The target is the phosphocarrier protein HPr from Bacillota.

Target sequence: MIEKGYTLTNPQGLHARPASLLVQAATQSKSAVTLIKNGNEYNLKSILGVLSVGAQKGDILVIRIDGPDELETENKIQALFAGNFGE

Starting nanobody, numbered sequentially along its chain: QVQLVESGGGMVQPGGSLRLSCAASGFTLSSYVMSWVRRAPGKGPEWVSVITPEGGDTSYADSVEGRFTISRDNAKNTLYLQMNSLKPEDTALYYCARGAFSPKHKNHYWGQGTQVTVSS

Modelled complex:
Amino acid sequence: MIEKGYTLTNPQGLHARPASLLVQAATQSKSAVTLIKNGNEYNLKSILGVLSVGAQKGDILVIRIDGPDELETENKIQALFAGNFGE
Amino acid sequence: QVQLVESGGGMVQPGGSLRLSCAASGFTLSSYVMSWVRRAPGKGPEWVSVITPEGGDTSYADSVEGRFTISRDNAKNTLYLQMNSLKPEDTALYYCARGAFSPKHKNHYWGQGTQVTVSS
């Protein structure tokens, strides 16, 4: 199990484009991929789940990955945050 | 072996202050997301605060923001919760946890808790 914290820096938050990139990375995974914000859990494999987070710039998002390909999945998600979702 | 030991709880009047400590062993505290969680009498666990690794970004539940401060001392491998302007509704058993609070995840690392009681 891997759990990493990310501070969202996108000026418009986790809107449809970054949400779609996260969901795409998560759905490629055989692992359970969960976003945790402020004590609430969201399924990162669901676009409706990710959009319902309402994440804004400055929010702390914890990504928990649990499964057989958790290392590969974490690398993809880390790269998305590091690249600011191409924004 | 991962171990978390909370301390610093006690009885205090409304408006008072307490500082909780969480001594960590078996891991480097500053390398993990760390949380404070509380459980009021007859209620389920409630997230209080989170601190990120190394950079130390913090976030708080709305009910405690402006009154509570999460921090850590890397040299002592210890997490803290400074609680100011305490209210009766802050009465709870307080736990520190390694990782973000998640009510569905069965393998949270947390201690036995420390009791905080706020009453006149």
């Amino acid at each position: 199990m891997i759990e990493k914290g990310y501070t969202l820096t996108n000026p418009q938050g986790l809107h449809a484009r970054p949400a779609s990139l996260l969901v795409q990375a998560a759905t490629q995974s055989k692992s359970a991929v969960t976003l945790i914000k402020n004590g609430n859990e969201y399924n990162l494999k669901s676009i409706l789940g990710v959009l319902s987070v309402g994440a804004q710039k400055g929010d702390i998002l914890v990504i928990r990955i649990d499964g057989p390909d958790e290392l590969e999945t974490e690398n993809k998600i880390q790269a998305l945050f590091a690249g600011n979702f191409g924004e | 072996q991962v171990q978390l030991v909370e301390s610093g709880g006690g009885m205090v009047q409304p408006g008072g202050s307490l500082r909780l400590s969480c001594a960590a062993s078996g891991f480097t505290l500053s390398s993990y997301v760390m949380s404070w969680v509380r459980r009021a009498p007859g209620k389920g666990p409630e997230w209080v605060s989170v601190i990120t690794p190394e950079g130390g970004d913090t976030s708080y539940a709305d009910s405690v923001e402006g009154r509570f401060t999460i921090s850590r001392d890397n040299a002592k491998n210890t997490l803290y919760l400074q609680m100011n302007s305490l209210k009766p509704e802050d009465t709870a058993l307080y736990y520190c946890a390694r990782g973000a609070f998640s009510p569905k995840h069965k393998n949270h690392y947390w201690g036995q808790g420390t009791q905080v009681t706020v009453s006149s």

All structures and effects described here come from a structure prediction model rather than from measurement, and real binding may differ.

The first round tries Ser59Tyr in the nanobody's CDR2, and the mutation is predicted to be harmful to binding. In the parent sequence, the small hydroxyl side chain of Ser59 hydrogen bonds to Asn38, in a loop of the target. With tyrosine there, the model cannot place the nanobody reliably. Tyrosine also has a hydroxyl, but holds it at the far end of a ring, probably too far out to substitute for serine. Ser59 stays.

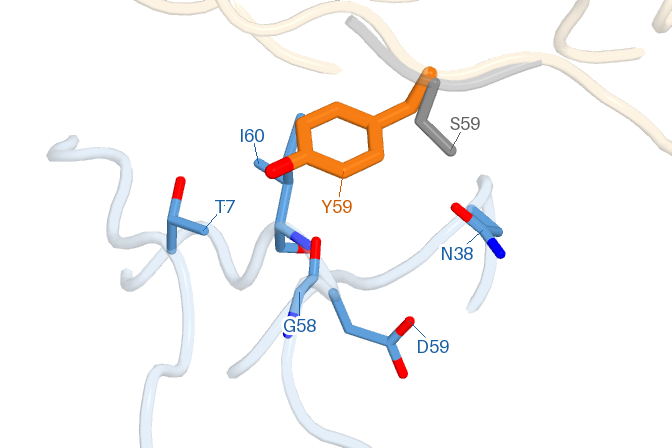
Ser59Tyr is laid onto the parent's pose near target Thr7, Asn38 and Ile60, with the old side chain in gray, the new one in orange and target residues in blue. Throughout, dashed lines are the polar contacts of just the one model drawn; only those that persist from model to model count as bonds in the text.

Bearing Pro53Asp, also in CDR2, the nanobody is expected to bind much more strongly. Pro53 has no consistent contact with HPr. The aspartate lies against target Lys4, forms a salt bridge with it, and hydrogen bonds to the backbone of target Gly5. A short, negatively charged side chain seems well matched to this strand, which offers a positive charge and a backbone partner side by side. Pro53Asp becomes part of the parent sequence.

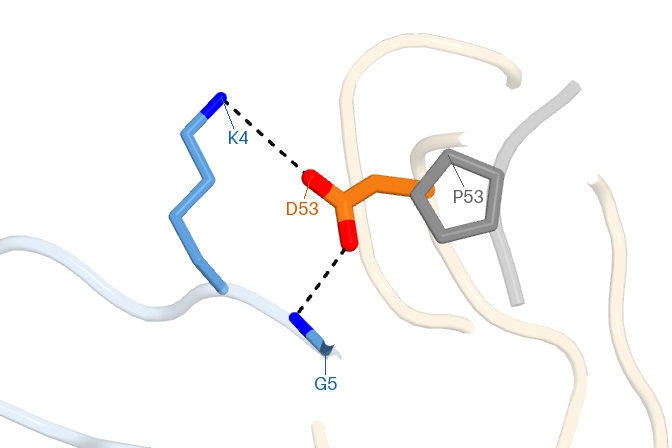
Pro53Asp is shown with target Lys4 and Gly5.

The next variant, Gly99Tyr in CDR3, is computed to bind far less strongly than the parent sequence. Gly99 only grazes target Glu3, and the tyrosine variant yields no dependable complex. A residue with little contact does not necessarily have space around it: the ring may not fit, or the loop may need a backbone shape that glycine adopts easily. The glycine is kept.

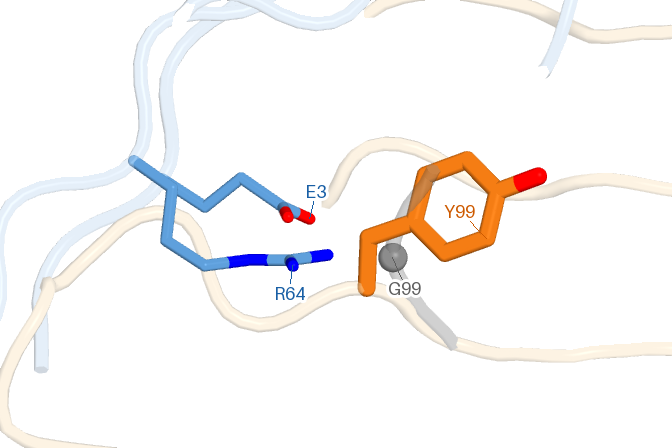
Gly99Tyr is overlaid on the parent's pose beside target Glu3 and Arg64.

For His105Arg, further along CDR3, the model expects binding to hold about level. His105 rests against target Arg64. Arginine keeps that contact and adds a salt bridge to target Glu3, but it also brings its positive charge close to that of Arg64. The attraction and repulsion may roughly cancel, which is why a new charge should be judged against all of its neighbors. The mutation is not carried forward.

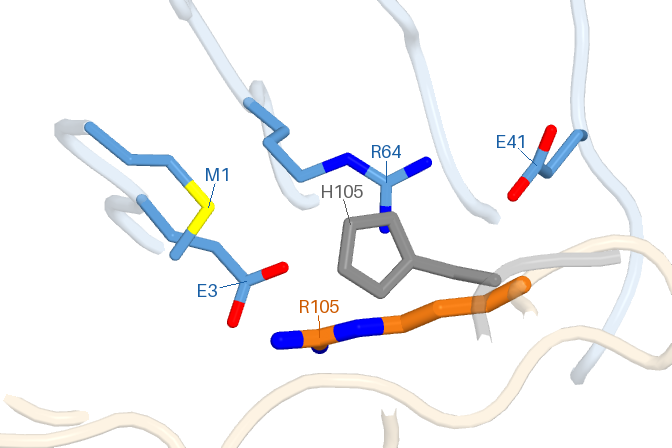
His105Arg is shown among target Met1, Glu3, Glu41 and Arg64.

Phe101Gln, in CDR3, appears to impair predicted binding severely. In the parent sequence, the phenylalanine sits against Gly39 in the target's loop; with glutamine, the model finds no convincing arrangement of the two proteins. Glycine leaves its backbone exposed, a surface that a flat ring can cover well and a flexible polar side chain probably cannot. The ring might also help support CDR3 itself. Phe101 remains.

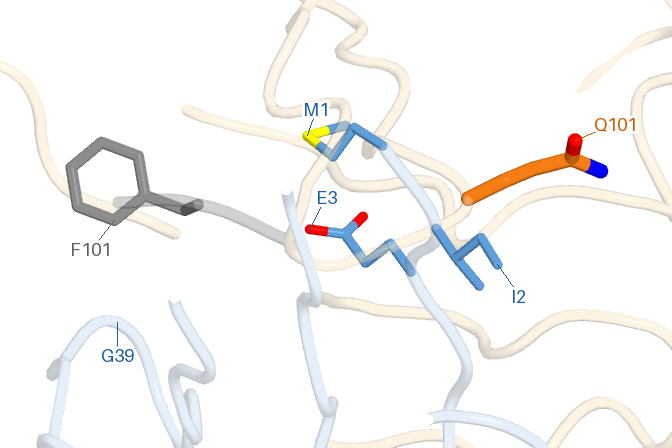
Phe101Gln is superimposed on the parent's pose with target Met1, Ile2, Glu3 and Gly39.

For modelled binding to HPr, His105Asp is essentially inconsequential. The histidine's packing against target Arg64 gives way to a salt bridge with the same residue. The charges are complementary, but an ion pair must pay for displacing water, and what is left over may only replace the lost packing. Neither charge has brought an advantage at this position, and the parent sequence keeps His105.

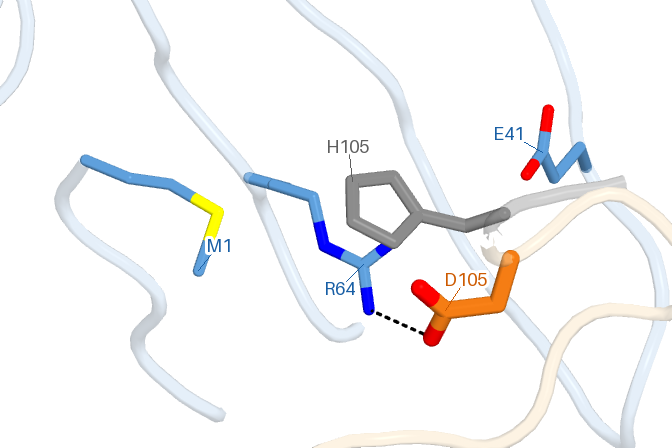
His105Asp is shown with target Met1, Glu41 and Arg64.

With Thr52Trp in CDR2, the nanobody is predicted to bind much less strongly. Thr52 nestles against Gly5 and Ile60, both on strands of the target. Once it becomes tryptophan, the nanobody's placement is uncertain. A likely reading is that the two surfaces already lie close together here, leaving too little room for a double ring. The mutation is dropped.

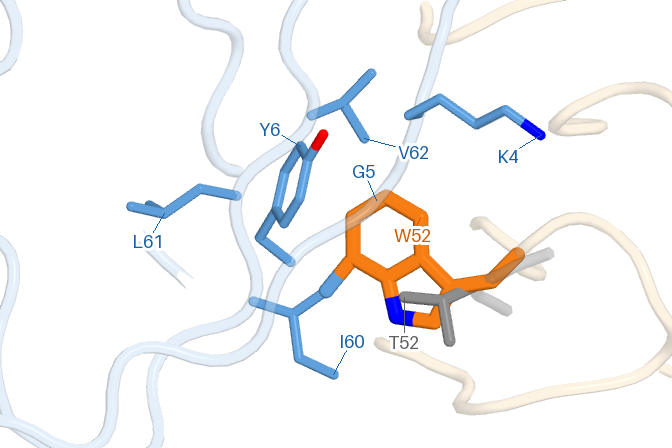
Thr52Trp is shown near target Gly5, Tyr6, Ile60 and Val62.

The Thr52Phe variant is assessed next, and its computed binding is far weaker than that of the parent sequence. In place of threonine's fit against target Gly5 and Ile60, there is again no trustworthy pose to inspect. Phenylalanine is smaller than tryptophan, but it is still rigid and reaches well beyond threonine. Together, the two rounds suggest that this site cannot accommodate an aromatic ring. The parent sequence is unchanged.

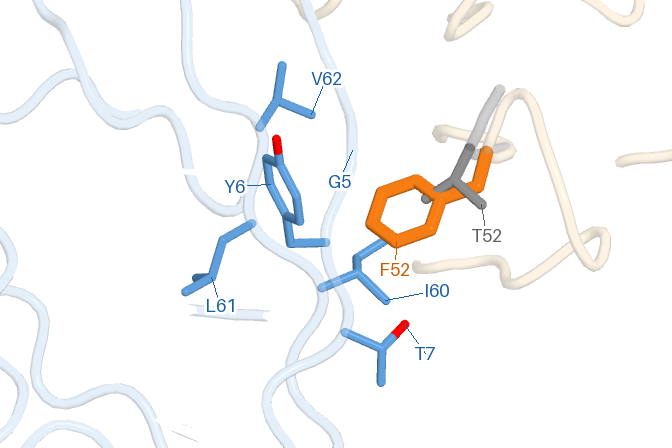
Thr52Phe is shown near target Gly5, Tyr6, Thr7 and Ile60.

For Val33Asp, in CDR1, the model expects binding to fall sharply. The nanobody's Val33 makes a hydrophobic contact with target Val62, whereas the aspartate variant does not settle into a clear binding mode. The two side chains are similar in size, so chemistry is the likelier cause: a carboxylate pressed against valine would give up its water and receive no polar partner in return. Val33 is retained.

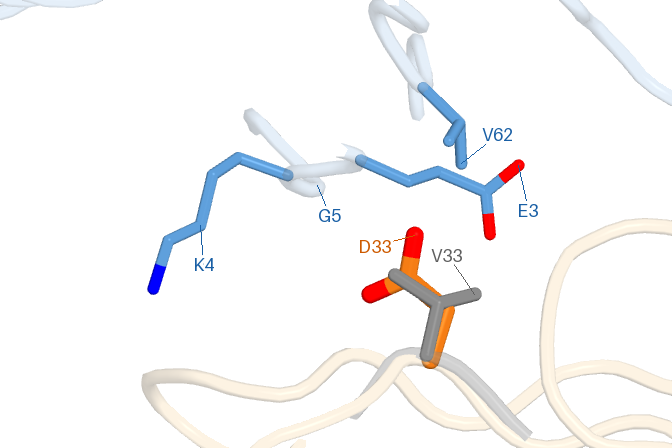
Val33Asp is laid onto the parent's pose by target Glu3, Lys4, Gly5 and Val62.

Thr52Ile appears to improve binding in the prediction. Isoleucine preserves threonine's contacts with target Gly5 and Ile60 and also reaches target Tyr6. Both side chains branch at the beta carbon, but isoleucine is a little longer and wholly nonpolar. It plausibly fills the available space while keeping a shape that fits, where the aromatic rings add too much bulk. Thr52Ile joins Pro53Asp in the parent sequence.

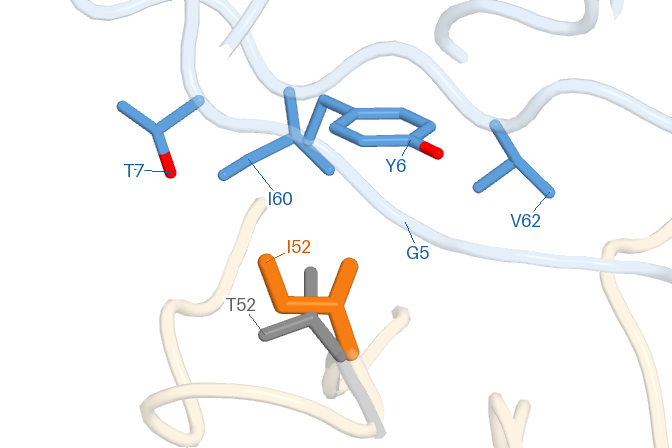
Thr52Ile is shown with target Gly5, Tyr6, Thr7, Ile60 and Val62.

As far as predicted binding goes, His105Trp makes little difference. In the current parent sequence, His105 both leans on target Arg64 and hydrogen bonds to it. Tryptophan lies against Arg64 and target Met1 but gives up the hydrogen bond, and elsewhere the nanobody's Val33 loses a contact with target Lys4. These gains and losses seem to balance. Tolerance of such different side chains suggests that position 105 has room to spare and is not decisive. Histidine stays.

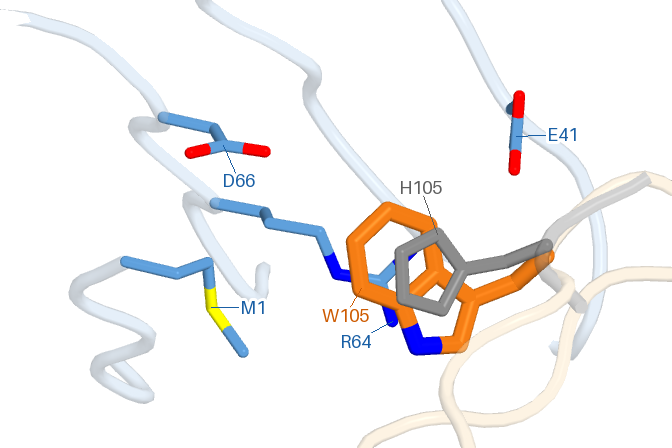
His105Trp is shown among target Met1, Glu41, Arg64 and Asp66.

Carrying Pro103Tyr in CDR3, the nanobody is expected to bind more strongly. Pro103 hardly meets target Gly39, while tyrosine presses against it and forms a backbone-to-backbone hydrogen bond with it. Proline has no amide hydrogen to donate and restricts the shape of a loop, so the benefit may owe as much to removing proline as to adding the ring.

The surrounding contacts shift too. The nanobody's Lys104 now touches target Glu41, and its His105 hydrogen bonds to Glu41 while losing its packing against target Arg64. Framework residue Trp47 parts from target Gly39, and the nanobody's Ser59 loses its hydrogen bond to target Asn38. The predicted gain is best read as the net result of this rearrangement. Pro103Tyr enters the parent sequence.

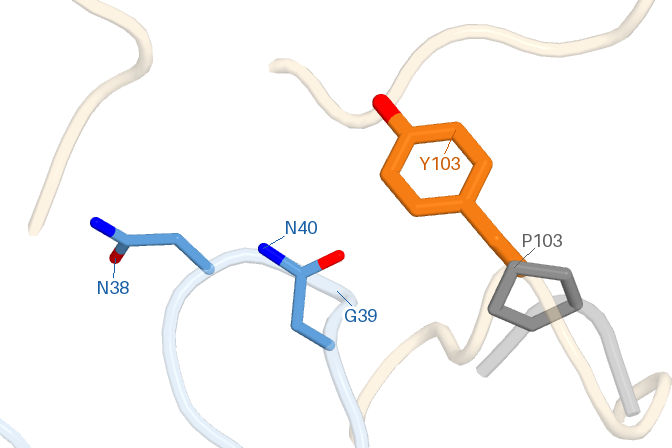
Pro103Tyr is shown beside target Asn38, Gly39 and Asn40.

The Asp53Pro variant, which restores the original CDR2 residue, is computed to bind less strongly than the parent sequence. Proline makes no lasting contact with HPr, so the packing and salt bridge with target Lys4 disappear, along with the hydrogen bond to the backbone of target Gly5. A new contact between the nanobody's Val50 and target Ile60 apparently does not compensate. The reversal indicates that Asp53 still contributes with Ile52 and Tyr103 present, and it is kept.

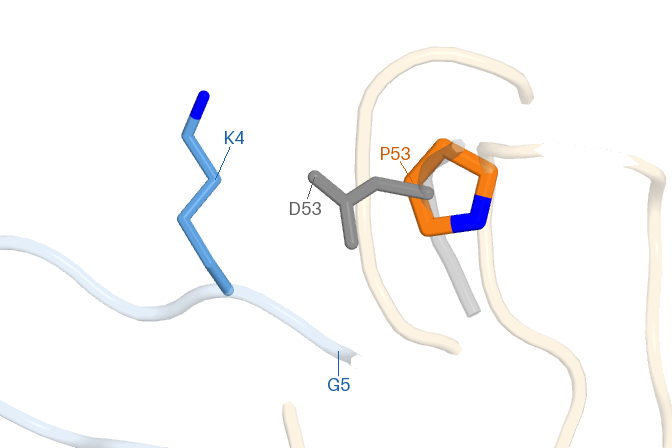
Asp53Pro is shown with target Lys4 and Gly5.

For Ala100Tyr, in CDR3, the model expects a steep fall in binding. Ala100 uses its backbone to hydrogen bond with target Glu3 and Arg64, and tucks against target Ile36 and Val62. Tyrosine retains these interactions except the bond to Arg64, and adds contact with target Lys37 and a hydrogen bond to the backbone of target Asn38. Elsewhere, the nanobody's Asp53 stops packing against target Lys4, and its His105 trades the hydrogen bond with target Glu41 for contact with Arg64.

The new contacts alone would not suggest so large a loss. One possibility is that making room for the ring pushes the CDR3 backbone out of position and disturbs the wider fit. The mutation is set aside.

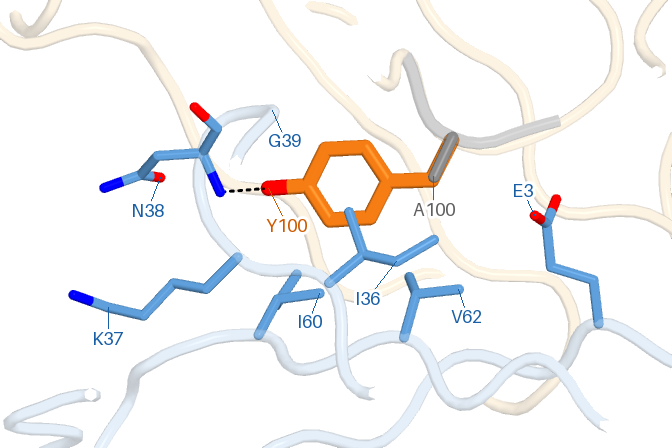
Ala100Tyr is shown with target Glu3, Ile36, Lys37, Asn38 and Val62.

Val33Tyr appears to weaken modelled binding greatly. Valine's contact with target Val62 is replaced by a complex too uncertain to interpret. Tyrosine offers plenty of nonpolar surface, but probably needs more space than this site has. Taken with the aspartate result, this suggests that position 33 needs a side chain that is both compact and hydrophobic. The parent sequence keeps its valine.

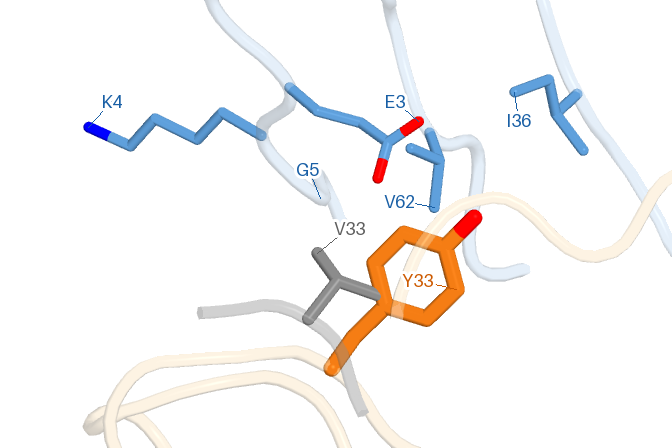
Val33Tyr is overlaid on the parent's pose near target Glu3, Lys4, Ile36 and Val62.

For binding to the target, Ala100Asn is predicted to be very harmful. Asparagine keeps the backbone hydrogen bond to target Glu3 and the contact with target Val62, but loses alanine's bond to Arg64 and its contact with Ile36. The nanobody's Asp53 also ceases to pack against target Lys4. A polar amide is a poor match for this hydrophobic patch, and because tyrosine causes the same losses at Arg64 and Lys4, size is likely to matter as well. Ala100 stays.

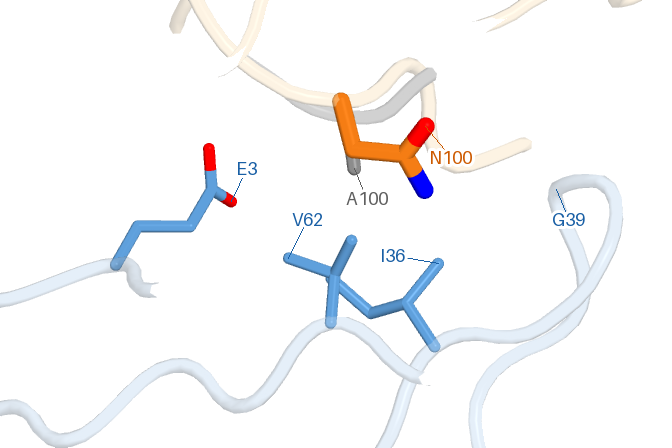
Ala100Asn is shown with target Glu3, Ile36, Gly39 and Val62.

The best design overall is Thr52Ile/Pro53Asp/Pro103Tyr. It is predicted to bind far more strongly than the starting nanobody, and the model is confident in its interface.

Final sequence: QVQLVESGGGMVQPGGSLRLSCAASGFTLSSYVMSWVRRAPGKGPEWVSVIIDEGGDTSYADSVEGRFTISRDNAKNTLYLQMNSLKPEDTALYYCARGAFSYKHKNHYWGQGTQVTVSS

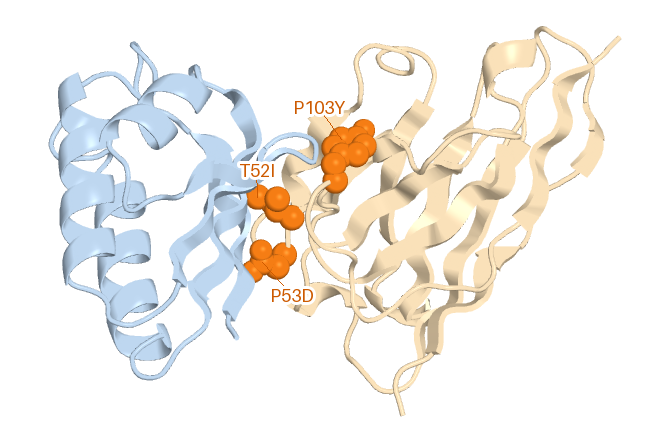
The whole final complex is shown with HPr in pale blue, the nanobody in pale orange and the Thr52Ile/Pro53Asp/Pro103Tyr side chains as orange spheres.

Against this face of HPr, the predictions favor compact, nonpolar side chains over the target's strands. In the nanobody, that means valine at 33 against target Val62, isoleucine at 52 against target Gly5, Tyr6 and Ile60, and alanine at 100 against target Ile36 and Val62, with its backbone close enough to bond to target Glu3 and Arg64.

Around that core, they favor polar groups with well-placed partners. Aspartate at nanobody position 53 pairs with target Lys4 and the Gly5 backbone, and tyrosine at 103 provides packing and a backbone hydrogen bond at target Gly39. The nanobody's Phe101 and Ser59 are each preferred to the one replacement tried, with Ser59 lying against target Ile60 in the final model. That model also has nanobody Trp47 on target Asn38, Asp57 bonded to target Thr7, and Ser102 and Lys104 at target Glu41, although no round tests their importance. The nanobody's His105 ends up bonded to Glu41 too, but its replacements, all tried before Pro103Tyr, make little predicted difference.

The predictions chiefly disfavor added bulk where the fit seems already close: aromatic rings at nanobody positions 33, 52, 59, 99 and 100. They also disfavor aspartate at 33, asparagine at 100, glutamine at 101 and a return to proline at 53. An extra contact or salt bridge is not enough in itself, and seems to help only when it outweighs what the mutation disturbs.